Substitutions in a nanobody against a Planctomycetaceae lipoprotein

The target was a lipoprotein from Planctomycetaceae, with this sequence: MARISRPTIVLLCLLMLTGCGYGEVSPQTYELAKAIHNVSSRQQAEKLPQVNELIASSLKEGQISEQEAEWLRTIVAHADEGDWEEAAKQSRRIMEDQVQY

The starting nanobody, numbered sequentially like the target, was: QVQLVESGGGLVQAGDSLRLSCAASGRTFSIYSMGWFRQALGKEREFVAVINWSGTSTYYTDSVKGRFTISRDNAKNTVYLQMNSLKPEDTAVYYCARAEDILQPLPTDESDYAYWGQGTQVTVSS

The two are predicted to dock like this:
Amino acid sequence: MARISRPTIVLLCLLMLTGCGYGEVSPQTYELAKAIHNVSSRQQAEKLPQVNELIASSLKEGQISEQEAEWLRTIVAHADEGDWEEAAKQSRRIMEDQVQY
Amino acid sequence: QVQLVESGGGLVQAGDSLRLSCAASGRTFSIYSMGWFRQALGKEREFVAVINWSGTSTYYTDSVKGRFTISRDNAKNTVYLQMNSLKPEDTAVYYCARAEDILQPLPTDESDYAYWGQGTQVTVSS
């Protein structure tokens, strides 16, 4: 009975999922991510409604993709729940990940 | 890099109208507030008008309220200043500017703006 070792399966899954970072984004998504990072670093809860409005409008006008909107909204949800550190981290991650494209 | 190019300035008589345009480069125009400033000879540059990213809110300095109208066309990456009932006191170089912070509503301070056009001269003779 041949058993596939757990380390081998985990390594293969990790290699096959190496694209788990953020993908390439539009210039508008980049600017929104930067704005979310600034809001999160300063814990400016009062600005979150305008962030959501900009995301929604950008999606409706075709200037960001559905995938980009989903990424941005997930990050904003962290801020909405008071997890400002995670929101700042993830919004910065979007910007950092653009270097590889 | 963002570039802003004003046009539409000129020499007009008091009481005339003039429309300034500001063409913006780049693909992110539609999320930025845009402002107009002016500088008369020998004076500091002063705020004139601002419009938010969607065009739904505006604000004007007192001396131009009721005479000037700021508007924008996000499909054309353009902001406008319609100037009616011009007075000699409106003589200045007019500058278009783009706000730095996309989440600051209607910024009126010069330091809130990161990108500036080269300006267009408006001269109003009495």

All structures and binding outcomes here were computed, not measured in an assay.

Carrying Thr28→Asn in CDR1, the binder was impaired in predicted binding relative to the starting design, the initial baseline. The threonine had rested against target Pro27 and Glu31, perhaps helped by its methyl group. The asparagine variant could not be placed with confidence.

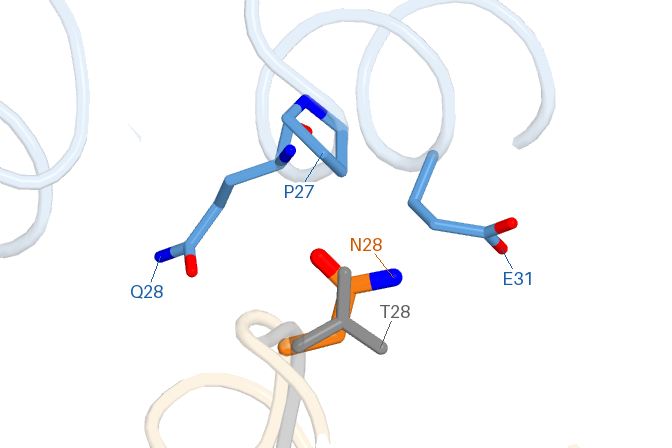
Thr28→Asn, with the old side chain gray, the new one orange, and target Pro27, Gln28 and Glu31 blue. Here and below, any dashes link polar atoms that lie close in one sampled model; the text follows the consensus of the predictions, so the two can differ.

Introduced at the same position, Thr28→Tyr gave a severely compromised predicted affinity. Again no reliable pose emerged. With both an amide and a large ring faring badly, I suspected that this spot suited a compact, branched side chain.

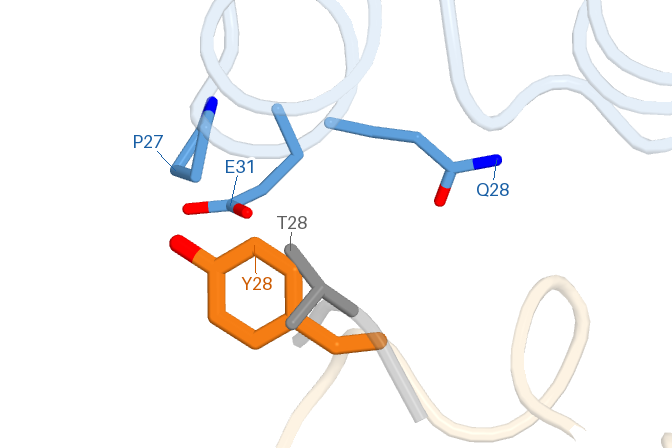
Thr28→Tyr beside target Pro27, Gln28 and Glu31.

Once Ile102→Thr/Leu103→Met was made in CDR3, the modelled interaction was badly undermined. Binder Ile102 had lain against target Ala35 and Leu54, its backbone hydrogen-bonded to Gln50, while binder Leu103 touched target Ala35, Lys47, Gln50 and Val51. Disturbing this hydrophobic pair left the binding mode uncertain, and neither substitution could be blamed individually.

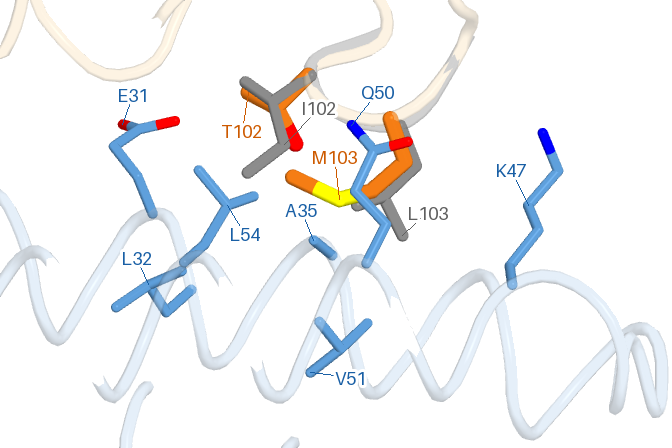
Ile102→Thr/Leu103→Met laid onto the baseline pose, near target Ala35, Gln50, Val51 and Leu54.

The Ile102→Phe/Leu103→Tyr substitutions sharply reduced predicted affinity. No dependable pose showed why, but two rigid rings may have been too bulky for the helical surface around target Ala35.

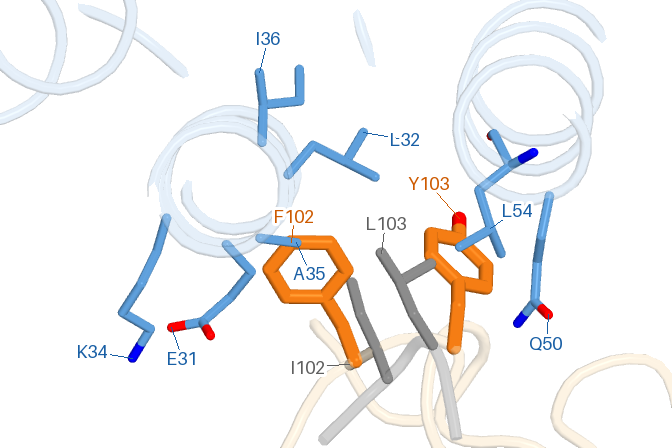
Ile102→Phe/Leu103→Tyr laid onto the baseline pose, near target Leu32, Ala35, Gln50 and Leu54.

For this binder, Ser30→Lys in CDR1 hindered predicted binding. The serine had only grazed target Gln28 and Gln63, and the lysine variant had no trustworthy placement, so the contacts did not explain the loss.

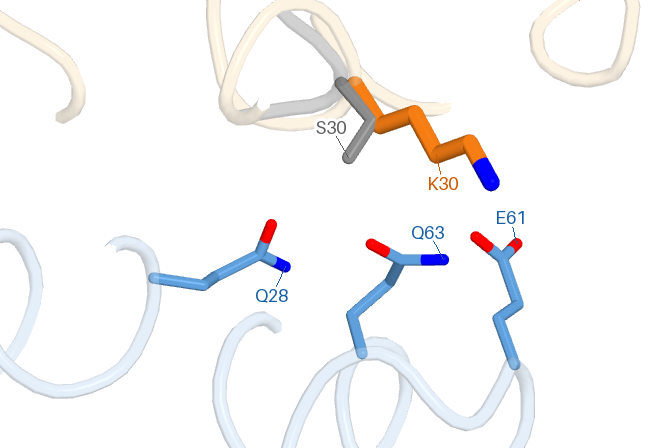
Ser30→Lys beside target Gln28, Glu61 and Gln63.

As I read the prediction, Arg27→Tyr/Tyr32→Glu in CDR1 was a heavy loss for binding. Binder Arg27 had leaned on target Pro27, and binder Tyr32 had hydrogen-bonded to target Glu31. A glutamate facing that carboxylate could be repelled, but with two changes and an uncertain pose this remained conjecture.

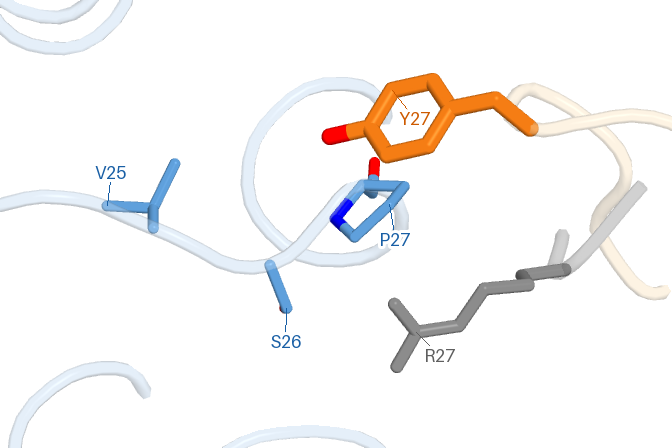
Arg27→Tyr laid onto the baseline pose, near target Val25, Ser26 and Pro27.

Carrying Trp53→Arg in CDR2, the binder was greatly impaired in modelled binding. The indole had lain across target Glu53, Leu54 and Ser57. Arginine might have paired with the glutamate, yet no convincing complex formed, suggesting that a complementary charge was not enough.

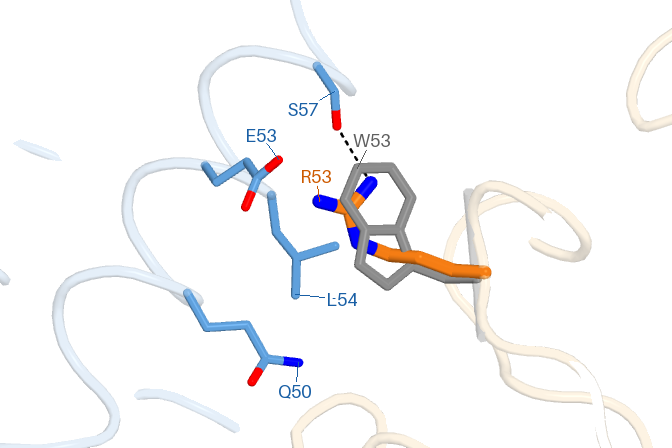
Trp53→Arg beside target Glu53, Leu54 and Ser57.

Introduced in its place, Trp53→His gave a greatly improved predicted affinity. The imidazole still packed against target Glu53 and Leu54, and it added hydrogen bonds to Glu53 and Ser57. A small polar ring apparently served both the greasy and the polar parts of this helix. This design became the baseline.

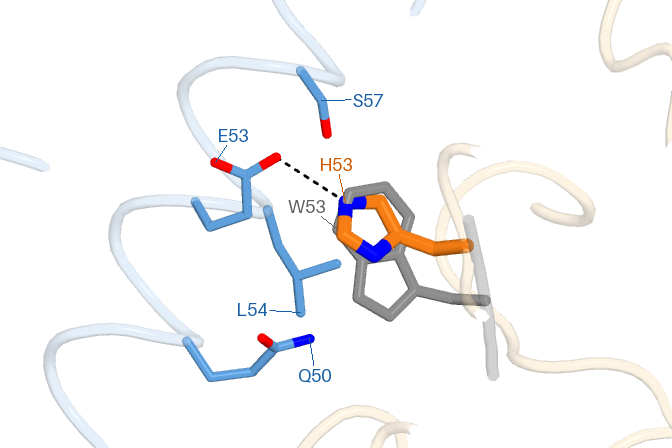
Trp53→His beside target Glu53, Leu54 and Ser57.

Once Ile31→Thr was made in CDR1, the predicted interaction was severely undermined. Isoleucine had touched target Gln28, Glu31 and Leu54, whereas threonine reached only Gln28, albeit with a hydrogen bond. Binder Ser30 and Ile102 each lost a hydrogen bond, and binder His53 lost its packing on target Glu53. The hydrocarbon at position 31 probably helped seat all three loops.

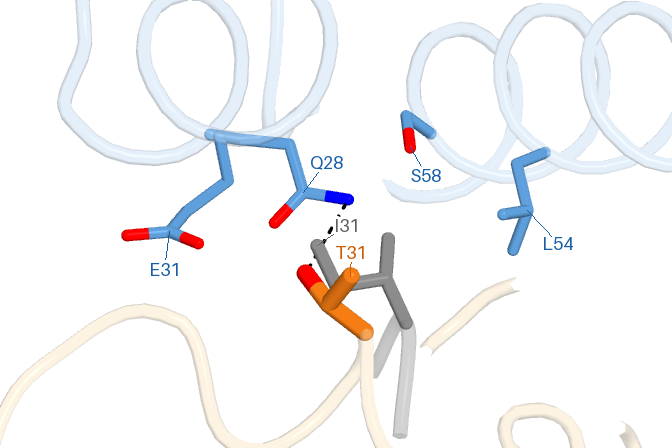
Ile31→Thr beside target Gln28, Glu31 and Leu54.

The Ile102→Phe substitution on its own reduced predicted affinity. The ring kept isoleucine's contacts and added target Glu31, but binder Ile31 lost that same glutamate and binder Leu103 lost target Ala35. The larger side chain seemed to gain ground at its neighbours' expense.

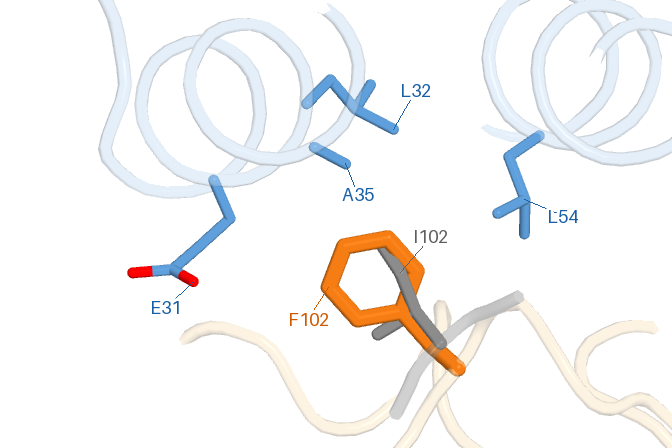
Ile102→Phe beside target Glu31, Ala35 and Leu54.

For this binder, Ser30→Gln hindered modelled binding. In the baseline, the serine hydrogen-bonded to target Gln28; glutamine lay against target Gln63 instead. Although the backbone of binder Arg27 picked up a bond to Gln28, binder Ile31 came away from target Gln28 and Leu54. Together with the lysine result, this argued for a short residue here.

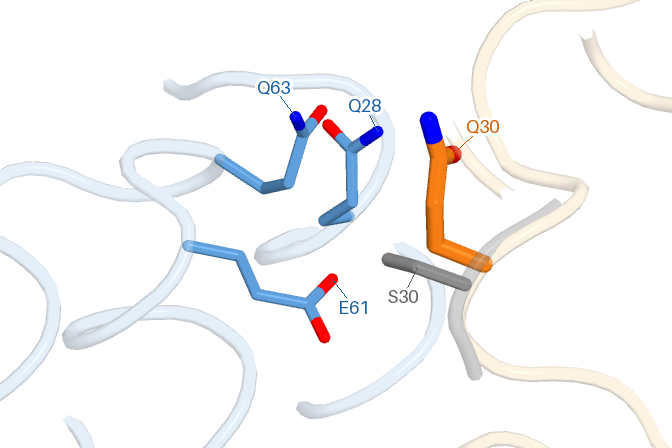
Ser30→Gln beside target Gln28, Glu61 and Gln63.

To my eye, Ser54→Asn/Gln104→Asn was a predicted gain for binding. In CDR2, the serine had only brushed target Glu53, and the longer asparagine hydrogen-bonded to it. Position 104 in CDR3 made no lasting contact with either residue. The new bond was the likelier cause, though the two were never separated, and both entered the baseline.

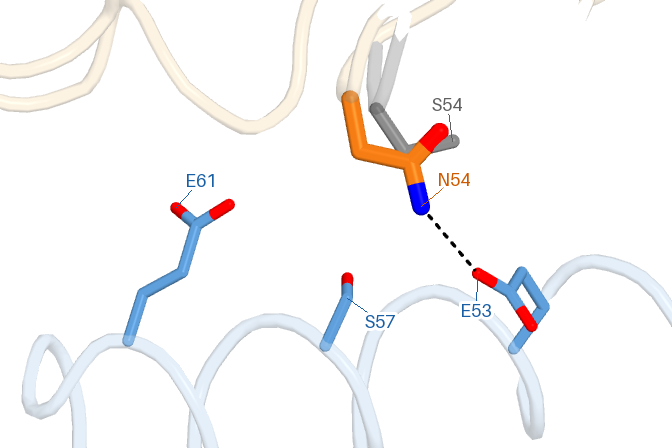
Ser54→Asn beside target Glu53, Ser57 and Glu61.

Carrying Arg27→Leu/Leu103→Trp, the binder was greatly impaired in predicted binding. Binder Leu27 gave up target Pro27, while the tryptophan kept the contacts of Leu103 and extended to target Val39. Binder Asn74 also met target Glu61, but binder Thr28 lost target Pro27, Ile31 lost target Glu31, and His53 lost its bond to target Ser57. Either substitution could have shifted the fit.

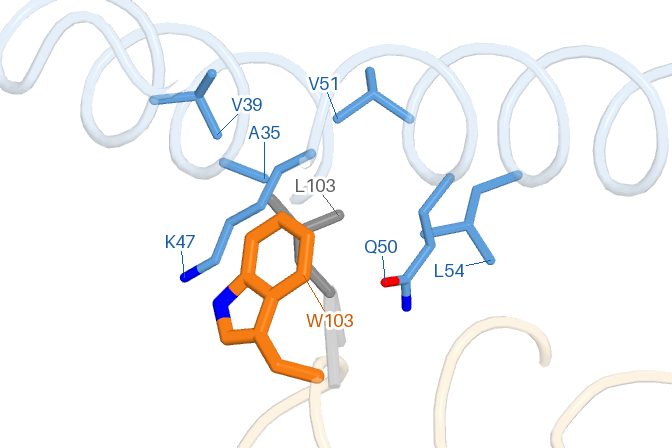
Leu103→Trp beside target Ala35, Val39, Lys47, Gln50 and Val51.

Introduced alone, Ile102→Thr gave a severely compromised predicted affinity. The backbone bond to target Gln50 survived, but the packing on target Ala35 and Leu54 vanished, and binder Ile31 and Leu103 each lost a contact. Threonine was presumably too small and polar to cover this patch, just as phenylalanine had seemed too large.

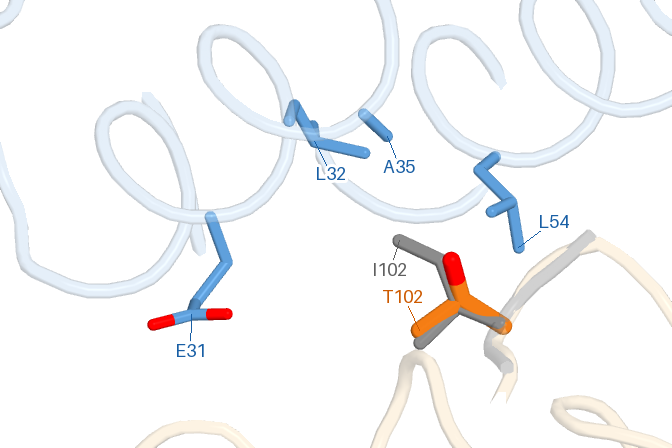
Ile102→Thr beside target Leu32, Ala35 and Leu54.

Once Arg27→Ser/Leu103→Asp was made, the modelled interaction was badly undermined, and the pose became unreliable. A carboxylate against target Ala35 and Val51 would be costly to desolvate, even with Lys47 nearby, though losing the arginine's contact with target Pro27 may also have mattered.

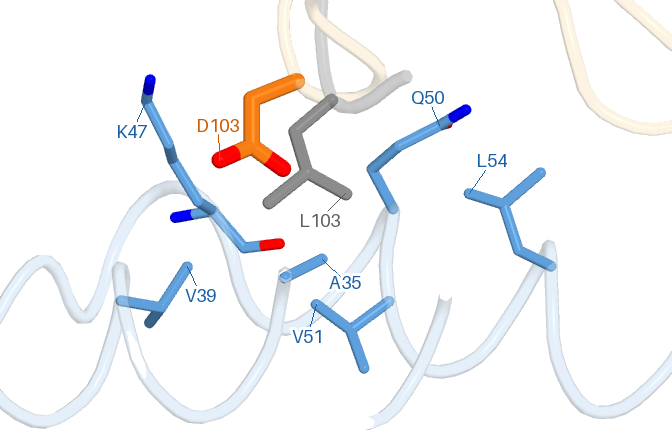
Leu103→Asp laid onto the baseline pose, near target Ala35, Lys47, Gln50 and Val51.

The Ile31→Leu substitution enhanced predicted affinity. Leucine retained target Gln28, Glu31 and Leu54 and also reached target Leu32, while the hydrogen bond to Gln28 passed from binder Ser30 to the backbone of binder Arg27. Moving the branch one carbon outward apparently let the same hydrophobic bulk fit better. It was carried into the baseline.

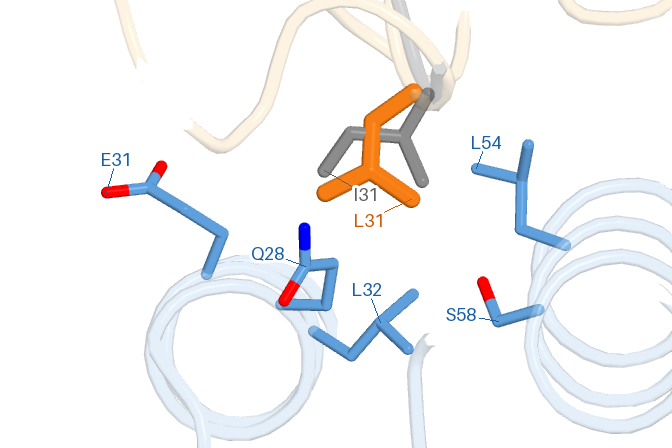
Ile31→Leu beside target Gln28, Glu31, Leu32 and Leu54.

For this binder, Thr56→Ser in CDR2 was essentially neutral for predicted binding. Neither residue made sustained contact with the target, so the methyl group probably had little to contribute. The baseline kept its threonine.

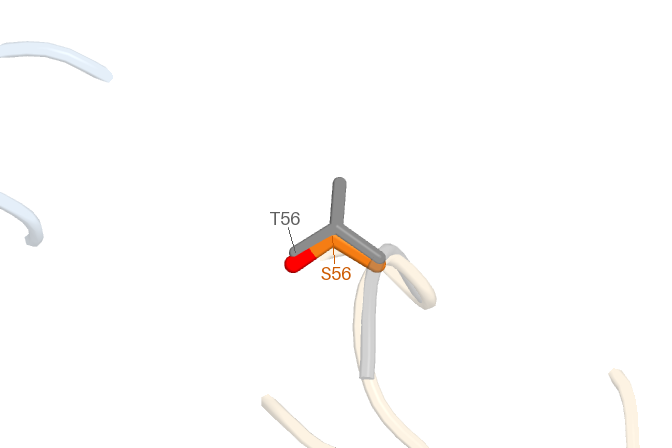
Thr56→Ser, with no target residue close enough to be drawn.

The way I saw it, Arg27→Met/His53→Leu was a large loss for modelled binding. Methionine still touched target Pro27, but the backbone bond to target Gln28 went, and binder Ser30 regained its own. Binder Leu53 kept only target Leu54, forfeiting both histidine hydrogen bonds, and binder Leu103 slipped off target Ala35. I suspected the missing imidazole most, though the pairing prevented a firm assignment.

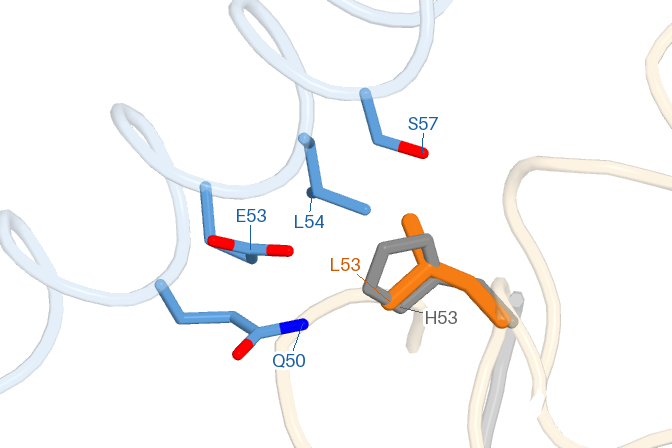
His53→Leu beside target Glu53, Leu54 and Ser57.

Carrying Thr28→Phe, the binder was impaired in predicted binding. The ring touched target Pro27, Gln28 and Glu31, as the baseline threonine did, and binder Asn74 gained a hydrogen bond to target Glu61. However, binder Arg27 and Tyr32 lost their bonds to target Gln28 and Glu31 respectively, and binder Leu103 lost target Ala35. The extra bulk probably nudged the binder out of register.

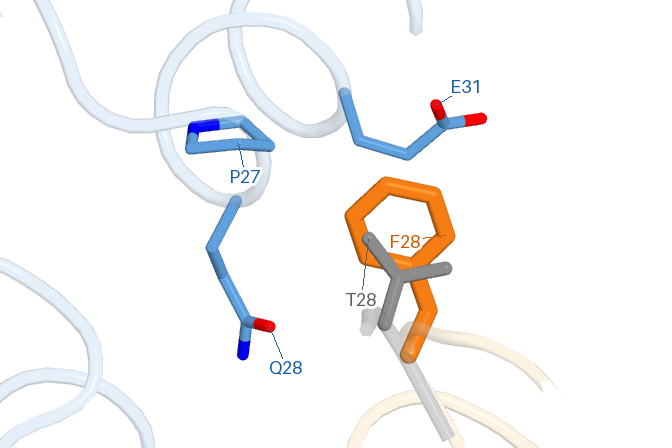
Thr28→Phe beside target Pro27, Gln28 and Glu31.

The best design therefore combined Ile31→Leu/Trp53→His/Ser54→Asn/Gln104→Asn, and was predicted to bind far better than the start, with a confidently modelled interface. Its sequence was: QVQLVESGGGLVQAGDSLRLSCAASGRTFSLYSMGWFRQALGKEREFVAVINHNGTSTYYTDSVKGRFTISRDNAKNTVYLQMNSLKPEDTAVYYCARAEDILNPLPTDESDYAYWGQGTQVTVSS

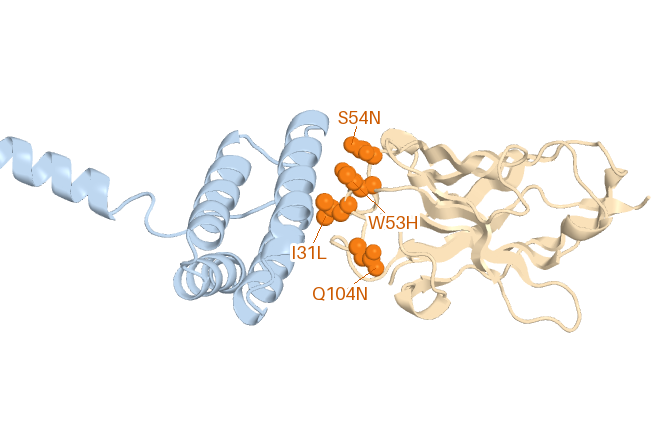
The whole final complex, with the target pale blue, the binder pale orange, and side chains that differ from the start as orange spheres.

The predictions favored medium-sized aliphatic side chains over the target's helical patch of Leu32, Ala35, Val51 and Leu54, supplied by binder Leu31, Ile102 and Leu103. Threonine at 31 or 102 and phenylalanine at 102 were unfavorable. Leu103 was only ever replaced alongside another residue, but every such design fared much worse. Nearby, binder Asp101 formed a salt bridge with target Lys47 and binder Pro105 rested on target Gln50, although neither was varied.

Around target Glu53 and Ser57, the predictions favored compact hydrogen-bonding groups: histidine at binder position 53, rather than tryptophan or arginine, and probably asparagine at 54. Against target Pro27, Gln28 and Glu31, they favored keeping binder Thr28 and Ser30 small and, on the evidence of paired substitutions only, retaining binder Arg27 and Tyr32. The main things to avoid were polar residues on the hydrophobic patch and larger side chains that gained a contact while costing the rest of the binder its own.